# Fitting a nanobody to PAX-interacting protein 1

The surface this nanobody covers on PAX-interacting protein 1, from *Lepeophtheirus salmonis*, is a patchwork of helices and loops. It offers leucines and aromatic rings to lean on, exposed backbone to pair with, and charged glutamates and lysines.

The target sequence is: MYLILQGKTFYITPETPPSWKKIKSIVELAGGEVENNRRKDLKQIKELNKPGCDPQYIIITCEPDLHLVTDVLKAKIGVYNAEFVLSAVMKNKMDFDLSRSITTV

The starting nanobody is: QVQLQESGGGLVQAGGSLRLSCAASGRTSGIAQMGWYRQAPGKERELVATITSGGVTKYADSVRGRFTIARDNAKNTVYLQMNSLNPEDTAVYYCNAIQKRGYRYTPNGYWGQGTQVTVSS

Modelled complex:
């Protein structure tokens, strides 16, 4: 039995639309886990998100909350908007290469 | 990539005002947020104010009511009007910009070199 987000852990910033609670519910229904607090240890996050592998720890944010993740961005850890997760659930496929491809075009 | 240039820093007496500017140049499309952060000696860099491309602002509690952030989207420039300055506002002020491409925010974030603000008593 598989769920598209199984094995993935998410942190979602508070103002993320359509609402934090709705995104959390969607992630959990798709098999993912949601942590209430972001992990502070960036080395721990990098170990979970090894180069060449799909990330296991995924940070979802929005424009008004970007100040909460500047350290994460400086460490070159991937950070995504809510549409990344919503699109993945609708397509039943999480595609980190598609997200990167879109940013390079 | 985006280059950020701060200006407007300097020495000012307590109670005075300064206006900081930060101009973004280069590949500036998709800038989702610009903002100001500051770092005093011996302290970690802290949020001052941010503004989204849609005009949503946020302020640190320590500056609310005294500082105003504004953005000119056509010029990709953000301004920080700093009024009623006190010695605790002394710091290097850094401009930051974050782009979104597709679903992903830029992994590096862009930072200026900083501009010194010194408030004498």
């Amino acid at each position: 039995m598989y769920l598209i987000l199984q094995g993935k852990t998410f942190y979602i910033t508070p103002e993320t639309p359509p609402s934090w609670k709705k995104i959390k519910s969607i992630v959990e229904l798709a098999g993912g886990e949601v942590e209430n607090n972001r992990r502070k240890d960036l080395k721990q996050i990098k170990e979970l998100n090894k180069p060449g592998c799909d990330p296991q720890y995924i940070i979802i944010t929005c424009e008004p909350d970007l100040h909460l993740v500047t350290d994460v961005l400086k460490a070159k850890i991937g950070v995504y908007n809510a549409e990344f997760v919503l699109s993945a659930v609708m397509k039943n496929k999480m595609d980190f290469d598609l997200s990167r491809s879109i940013t390079t075009v | 990539q985006v280059q950020l240039q701060e200006s407007g820093g300097g020495l000012v007496q307590a109670g005075g005002s300064l206006r900081l500017s930060c101009a973004a140049s280069g590949r500036t499309s998709g800038i989702a947020q610009m903002g100001w952060y500051r770092q005093a000696p011996g302290k970690e860099r802290e949020l001052v104010a941010t503004i989204t491309s849609g005009g949503v602002t946020k302020y640190a509690d320590s500056v609310r009511g005294r500082f105003t952030i504004a953005r000119d989207n056509a010029k990709n420039t953000v301004y920080l009007q700093m009024n009623s300055l006190n010695p605790e506002d002394t710091a290097v002020y850094y401009c930051n910009a974050i782009q979104k491409r597709g679903y992903r925010y830029t992994p590096n974030g862009y930072w200026g070199q900083g501009t010194q603000v010194t408030v004498s008593s």

All structures and outcomes here are computed, not measured. Residues are numbered sequentially along each chain, without an antibody numbering scheme.

At the start, the nanobody's first two binding loops, CDR1 and CDR2, sit around target Glu63 to His67. The third, CDR3, pairs its backbone with target Lys76, Val79 and Asn81. Each design mutates the working design, meaning the best nanobody so far, and is compared with it.

## 1. I98M/Y103M/Y105F

In CDR3, Ile98 touches target Leu66 and Leu73, Tyr103 lies against target Asn81, Glu83, Phe84 and Ser87, and Tyr105 nestles between target Leu66 and Tyr80. Do these mutations improve or spoil binding?

They are predicted to spoil it. Phe105 keeps the tyrosine's contacts and Met98 adds target Thr70, but Met103 no longer reaches target Ser87. Losing the ring at 103 is a plausible cause, though it is not tested alone.

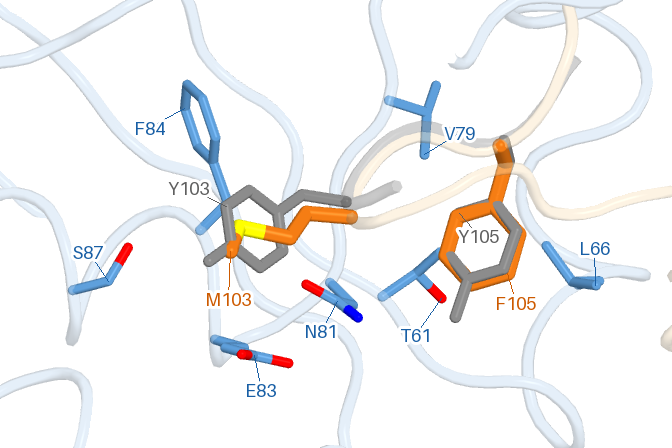
Y105F and Y103M near target Leu66, Asn81, Phe84 and Ser87, with old side chains gray, new ones orange and target residues blue. These views use one predicted model apiece and draw its polar contacts as dashes; the text follows the consensus of the predictions, so the two can differ.

## 2. A32P/K58F/Y103N

Ala32 in CDR1 touches target Glu63, Lys58 in CDR2 rests on target Pro64 and His67, and Tyr103 extends to target Ser87. What is the expected effect of replacing them?

Binding is expected to diminish. Asn103 adds a hydrogen bond to target Asn81 but loses Ser87, while Phe58 loses target Pro64. The new bond may not repay the lost packing.

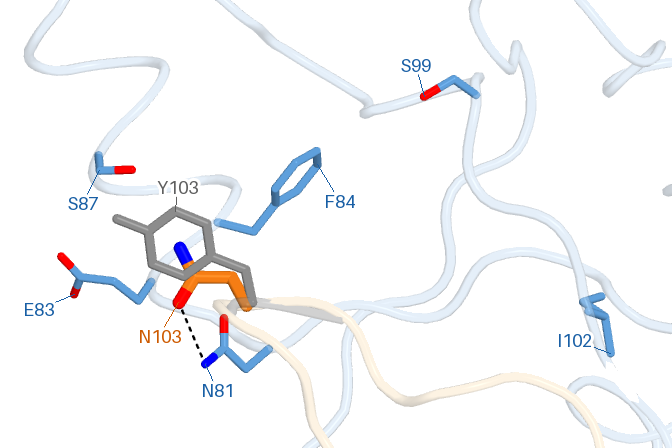
Y103N beside target Asn81, Glu83, Phe84 and Ser87.

## 3. R101N/Y103I/P107L

Within CDR3, Arg101 grazes target Ile102, Tyr103 covers target Glu83 and Phe84, and Pro107 shares a backbone hydrogen bond with target Lys76. Does binding become more or less favorable?

Its predicted favorability drops sharply. Asn101 makes no lasting contact, Ile103 trades target Glu83 and Ser87 for Tyr80, and Leu107 touches target Lys76 and Ile77 without the backbone bond. The loop probably loosens at both anchor points.

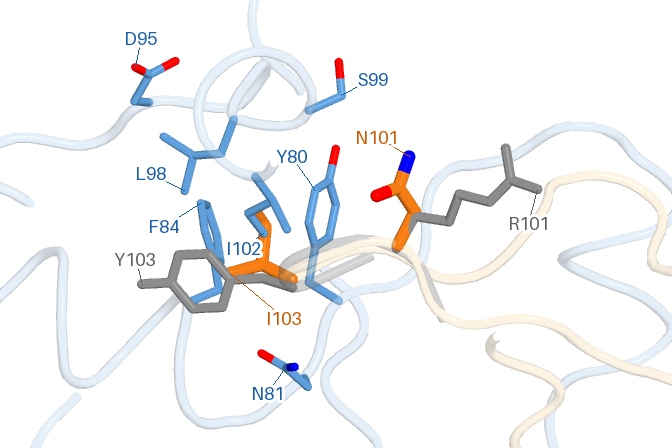
Y103I and R101N with target Tyr80, Asn81, Phe84 and Ile102.

## 4. A32L/S53V/G102Y

Ala32 touches target Glu63, and Ser53 in CDR2 hydrogen-bonds to it. Gly102 in CDR3 just brushes target Asn81. Do larger side chains here help or hurt?

They hurt predicted binding badly, and the nanobody cannot be placed reliably. Valine lacks serine's hydroxyl and the added bulk may crowd the interface, but there are no dependable contacts to confirm either idea.

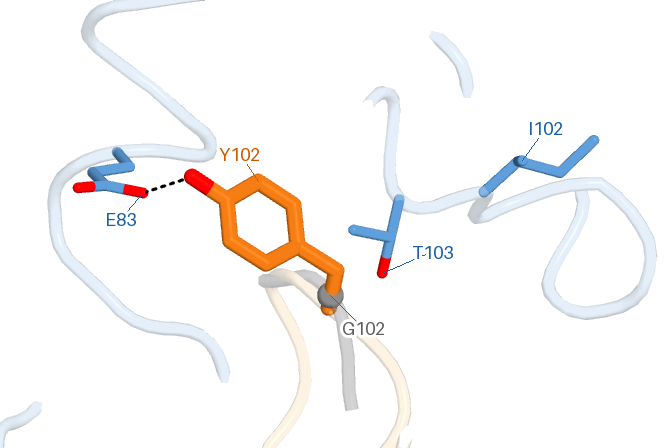
G102Y with target Glu83, Ile102 and Thr103.

## 5. G102F/Y105W/P107M

Gly102 sits near target Asn81, Tyr105 fits among target Thr61, Cys62, Leu66 and Tyr80, and Pro107 meets target Lys76. What should we expect from enlarging all three?

Expect much weaker binding. No clear binding arrangement emerges. Tryptophan may be too large for the tyrosine's niche, or the loop may need glycine's flexibility.

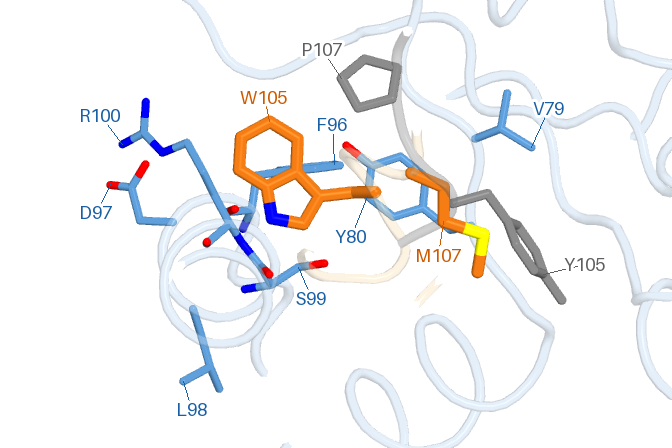
Y105W and P107M, laid onto the earlier design's pose, near target Val79, Tyr80 and Ser99.

## 6. Q33R/T106I/P107M

Gln33 in CDR1 bonds to the backbone of target Glu63 and touches Leu66. In CDR3, Thr106 skims target Leu73 and Pro107 holds target Lys76. How do the energetics of binding respond?

They are computed to become far less favorable, leaving the nanobody's position uncertain. A charged arginine beside target Leu66 is one suspect, though the blame cannot be assigned.

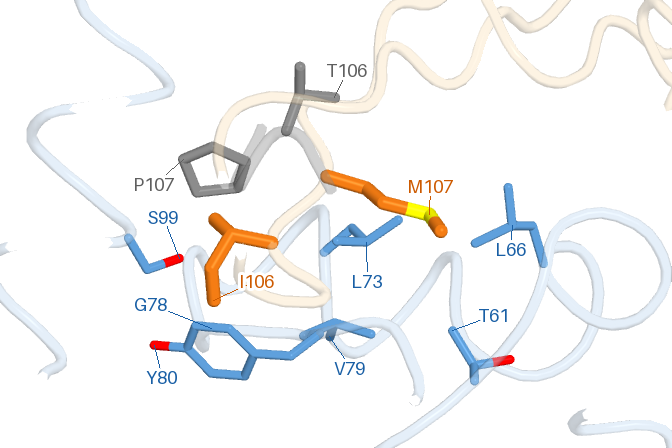
P107M and T106I, laid onto the earlier design's pose, with target Leu66, Leu73 and Val79.

## 7. S53R/I98L/R104D

Ser53 bonds to target Glu63, Ile98 touches target Leu66 and Leu73, and Arg104 in CDR3 lies on target Tyr80. Does this combination strengthen or weaken binding?

It weakens modelled binding greatly, with no trustworthy structure to inspect. Aspartate is probably too short and polar to cover an aromatic ring, and arginine may not fit where serine did. The starting nanobody is still the working design.

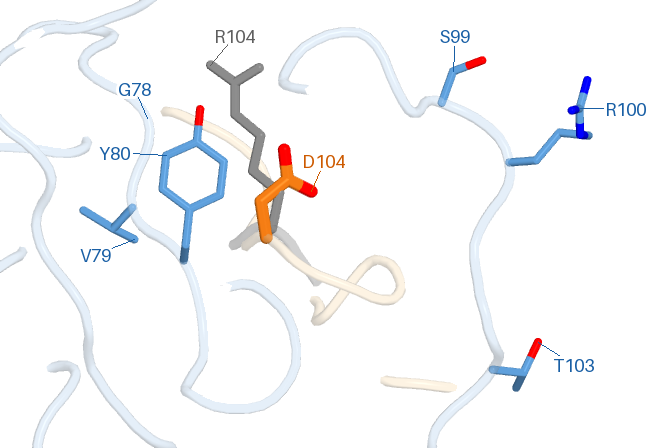
R104D with target Gly78, Tyr80, Ser99 and Arg100.

## 8. Q33M/K100R/R104M

Gln33 contacts target Glu63 and Leu66, Lys100 in CDR3 only grazes target Glu63 and Asn81, and Arg104 leans on target Tyr80. What effect are these mutations expected to have?

They are expected to enhance binding, and all three enter the working design. Met33 gives up glutamine's hydrogen bond and touches target Leu66 and Thr70. Met104 spreads over target Gly78, Tyr80 and Ser99, while the nanobody's Arg100 makes little contact.

The whole nanobody shifts, losing contacts from its Leu47 and Thr52 but gaining hydrogen bonds to target Leu73 and Lys74. Flexible, nonpolar methionine plausibly suits the leucine and tyrosine surfaces, although no single mutation can take the credit.

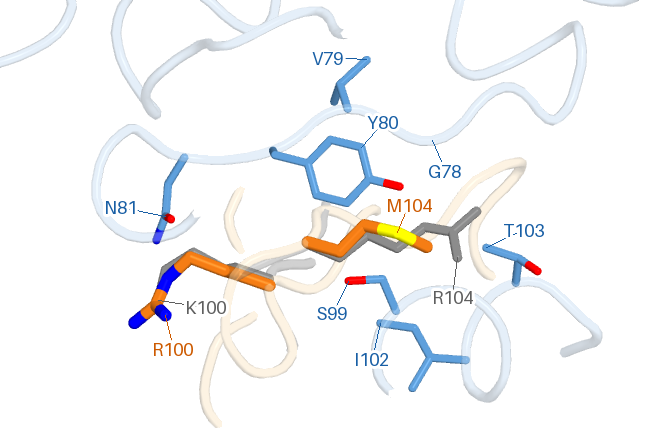
R104M and K100R with target Gly78, Tyr80, Asn81 and Ser99.

## 9. M33F/Y103W/M104L

Met33 rests on target Leu66 and Thr70, Met104 covers target Tyr80, and Tyr103 now hydrogen-bonds to target Ser87. Which way does the favorability of binding move?

It goes down in the prediction. Phe33 swaps target Thr70 for His67, Leu104 swaps target Ser99 for Leu98, and Trp103 loses target Ser87. A larger ring apparently does not make up for tyrosine's hydroxyl, though the other swaps may contribute.

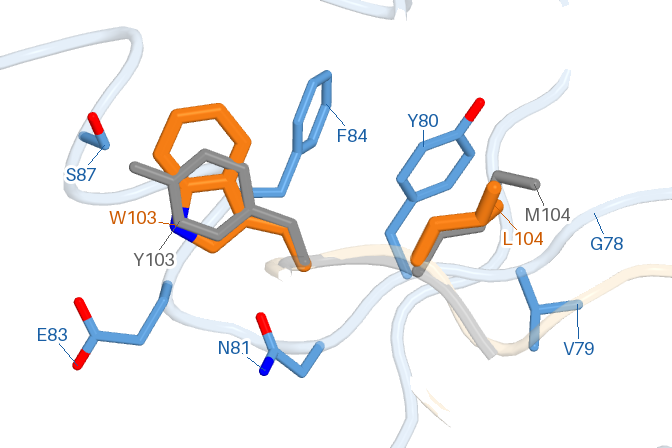
Y103W and M104L with target Tyr80, Glu83, Phe84 and Ser87.

## 10. I98V/P107M/G109D

In CDR3, Ile98 touches target Leu73, Pro107 lies along target Lys76 to Gly78, and Gly109 has no regular partner. Do these changes improve or spoil binding?

They are predicted to improve it, and all are carried forward. Asp109 forms a salt bridge with target Lys76, Met107 reaches across target Thr70, Leu73 and Lys74, and Val98 touches target Leu66 and Leu73.

Charge pairing and better coverage of the helix probably both help. P107M also appears in designs 5 and 6, so a mutation's fate can depend on its company.

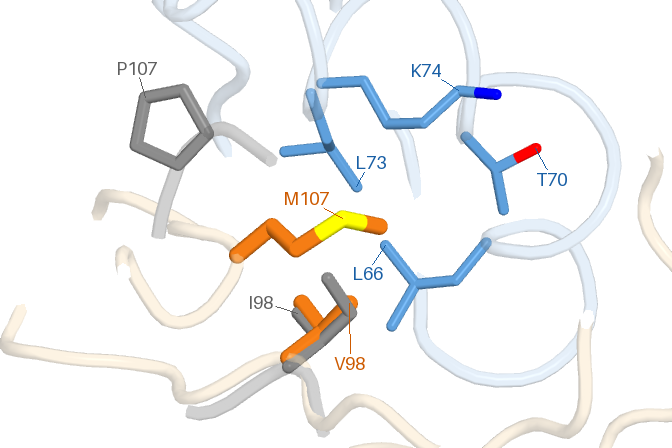
P107M and I98V, with the old binder laid onto the new pose, beside target Leu66, Thr70, Leu73 and Lys74.

## 11. Y103W/Y105F/D109S

Tyr103 bonds to target Ser87, Tyr105 fills its niche by target Leu66, and Asp109 pairs with target Lys76. What is the likely effect on binding?

It is expected to fall steeply, and no reliable complex results. Both tyrosine hydroxyls and the salt bridge's negative charge disappear together, which may remove too many polar anchors.

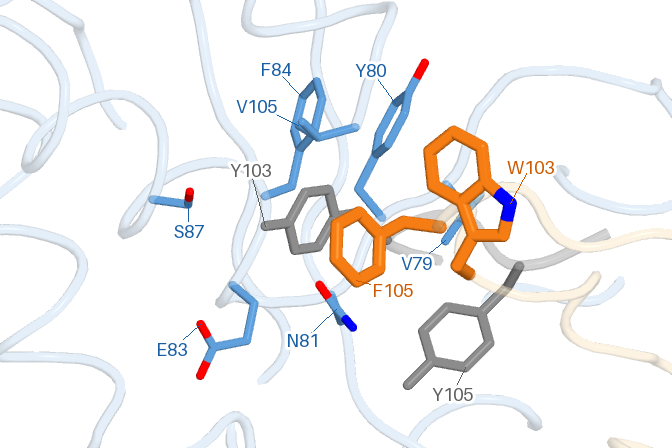
Y105F and Y103W, laid onto the earlier design's pose, with target Val79, Asn81, Phe84 and Ser87.

## 12. R100L/Y103R/N108R

The nanobody's Arg100 and Asn108 lightly touch target Asn81 and Lys76 respectively, while Tyr103 sits against target Glu83 and Phe84. How is the favorability of binding affected?

It is predicted to plunge, and the nanobody's placement becomes unclear. Arginine may be a poor substitute for the ring at 103, and Arg108 could repel target Lys76.

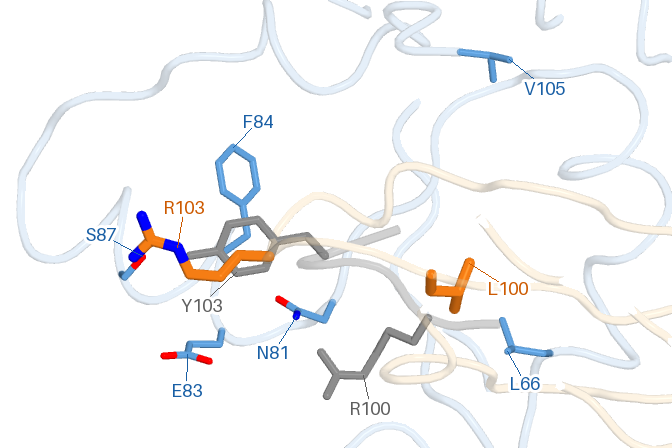
Y103R and R100L with target Asn81, Glu83, Phe84 and Ser87.

## 13. A32P/M33Q/M107S

Ala32 meets target Glu63, Met33 touches target Leu66, and Met107 covers target Thr70, Leu73 and Lys74. Does replacing them help or harm binding?

It harms predicted binding severely, with no settled geometry. Both methionines become polar residues, which likely costs nonpolar contact, and proline may also strain CDR1.

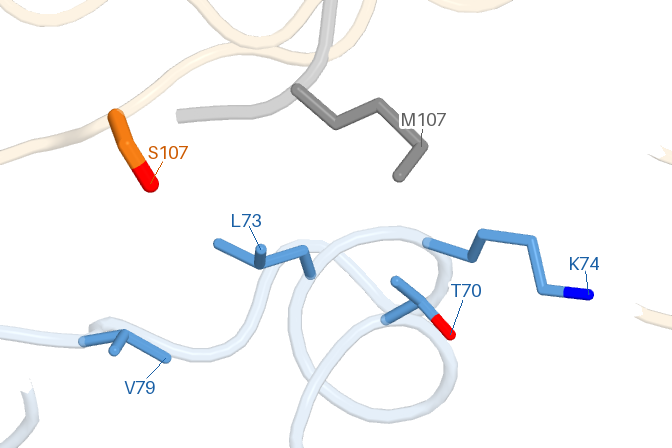
M107S, laid onto the earlier design's pose, with target Thr70, Leu73 and Lys74.

## 14. S53A/M104A/Y105I

Ser53 bonds to target Glu63, Met104 rests on target Tyr80, and Tyr105 reaches in to target Thr61 and Cys62. What is expected when all three shrink?

Binding is expected to weaken. Ala53 loses the hydrogen bond, although Ala104 still touches target Tyr80. Ile105 keeps its backbone bond to target Val79 but loses target Thr61, Cys62 and Tyr80, suggesting an underfilled niche.

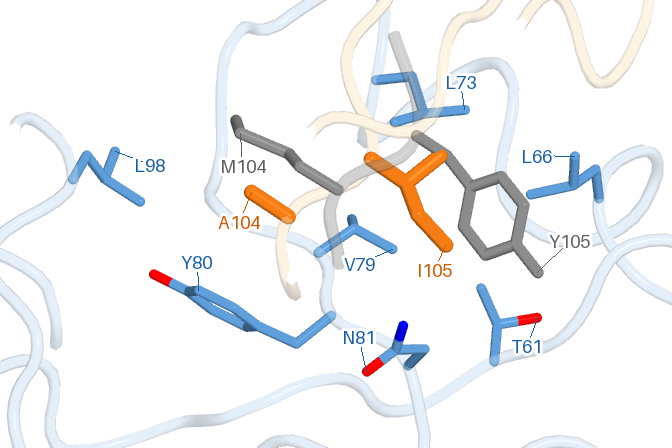
Y105I and M104A with target Thr61, Leu66, Val79 and Tyr80.

## 15. M34V/K58H/T106I

Met34 in CDR1 makes no lasting target contact, Lys58 lies against target His67, and Thr106 skims target Leu73. Does binding become more or less favorable?

Its predicted favorability goes up, and this becomes the working design. The mutated positions keep the same contacts, so those do not explain the gain. Elsewhere, the nanobody's Thr50 now touches target His67 and its Gly102 makes a backbone hydrogen bond to target Asn81, perhaps reflecting a subtle settling of the loops.

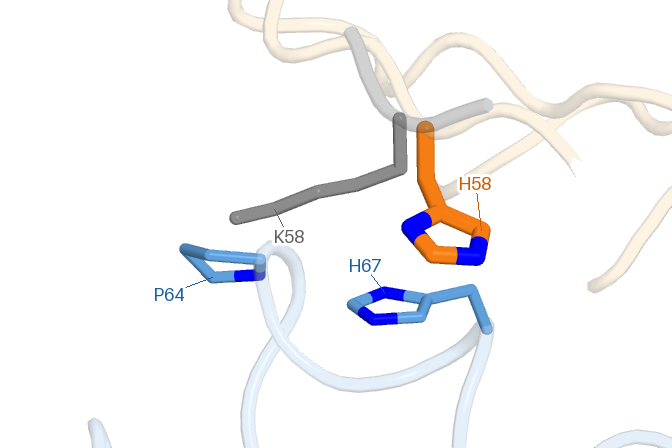
K58H beside target Pro64 and His67.

## 16. T50Y/G102E/Y103D

Thr50 in CDR2 touches target His67, Gly102 bonds to target Asn81, and Tyr103 contacts target Glu83, Phe84 and Ser87. Do these mutations improve or spoil binding?

They are predicted to spoil it badly, and no convincing fit emerges. The new acids could repel target Glu83, while Tyr50 may crowd target His67.

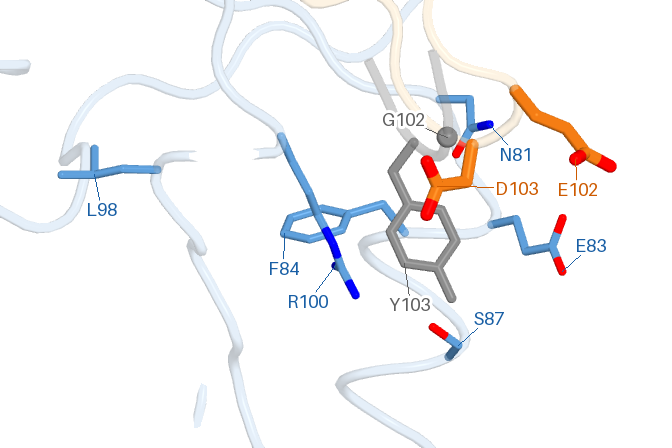
Y103D and G102E with target Asn81, Glu83, Phe84 and Ser87.

## What this target wants

The best nanobody is design 15, which is predicted to bind far better than the start, with a confidently modelled interface. It carries Q33M/M34V/K58H/I98V/K100R/R104M/T106I/P107M/G109D.

Its sequence is: QVQLQESGGGLVQAGGSLRLSCAASGRTSGIAMVGWYRQAPGKERELVATITSGGVTHYADSVRGRFTIARDNAKNTVYLQMNSLNPEDTAVYYCNAVQRRGYMYIMNDYWGQGTQVTVSS

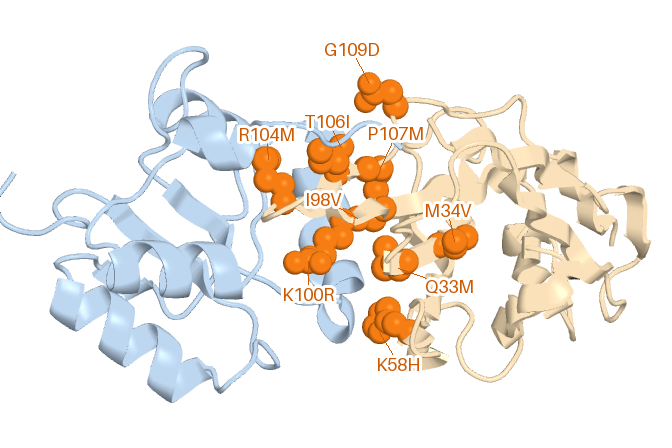
The final complex, with the target pale blue, the binder pale orange and side chains that differ from the start as orange spheres.

Because the mutations come in groups, preferences at single positions are inferences. Above all, the predictions favor keeping the nanobody's Tyr103 and Tyr105, whose backbones pair with target Asn81 and Val79. Tyr103 covers target Phe84 and bonds to Ser87, while Tyr105 fills the niche by target Thr61, Cys62 and Leu66. Every design replacing either fares worse.

Around them, the predictions favor nonpolar side chains on the binder: methionine at 33 and 107 and valine at 98 along the target's Leu66 to Lys74 stretch, and methionine at 104 over target Tyr80. The favored polar residues have specific partners, with Ser53 bonding to target Glu63, Asp109 pairing with target Lys76 and, in the final model, Arg100 pairing with target Glu83. Thr50 and His58 rest against target His67.

The predictions argue against designs that replace the binder's Gly102 with something bulky or acidic, remove the hydroxyl at 53, or put polar side chains where those methionines meet the target.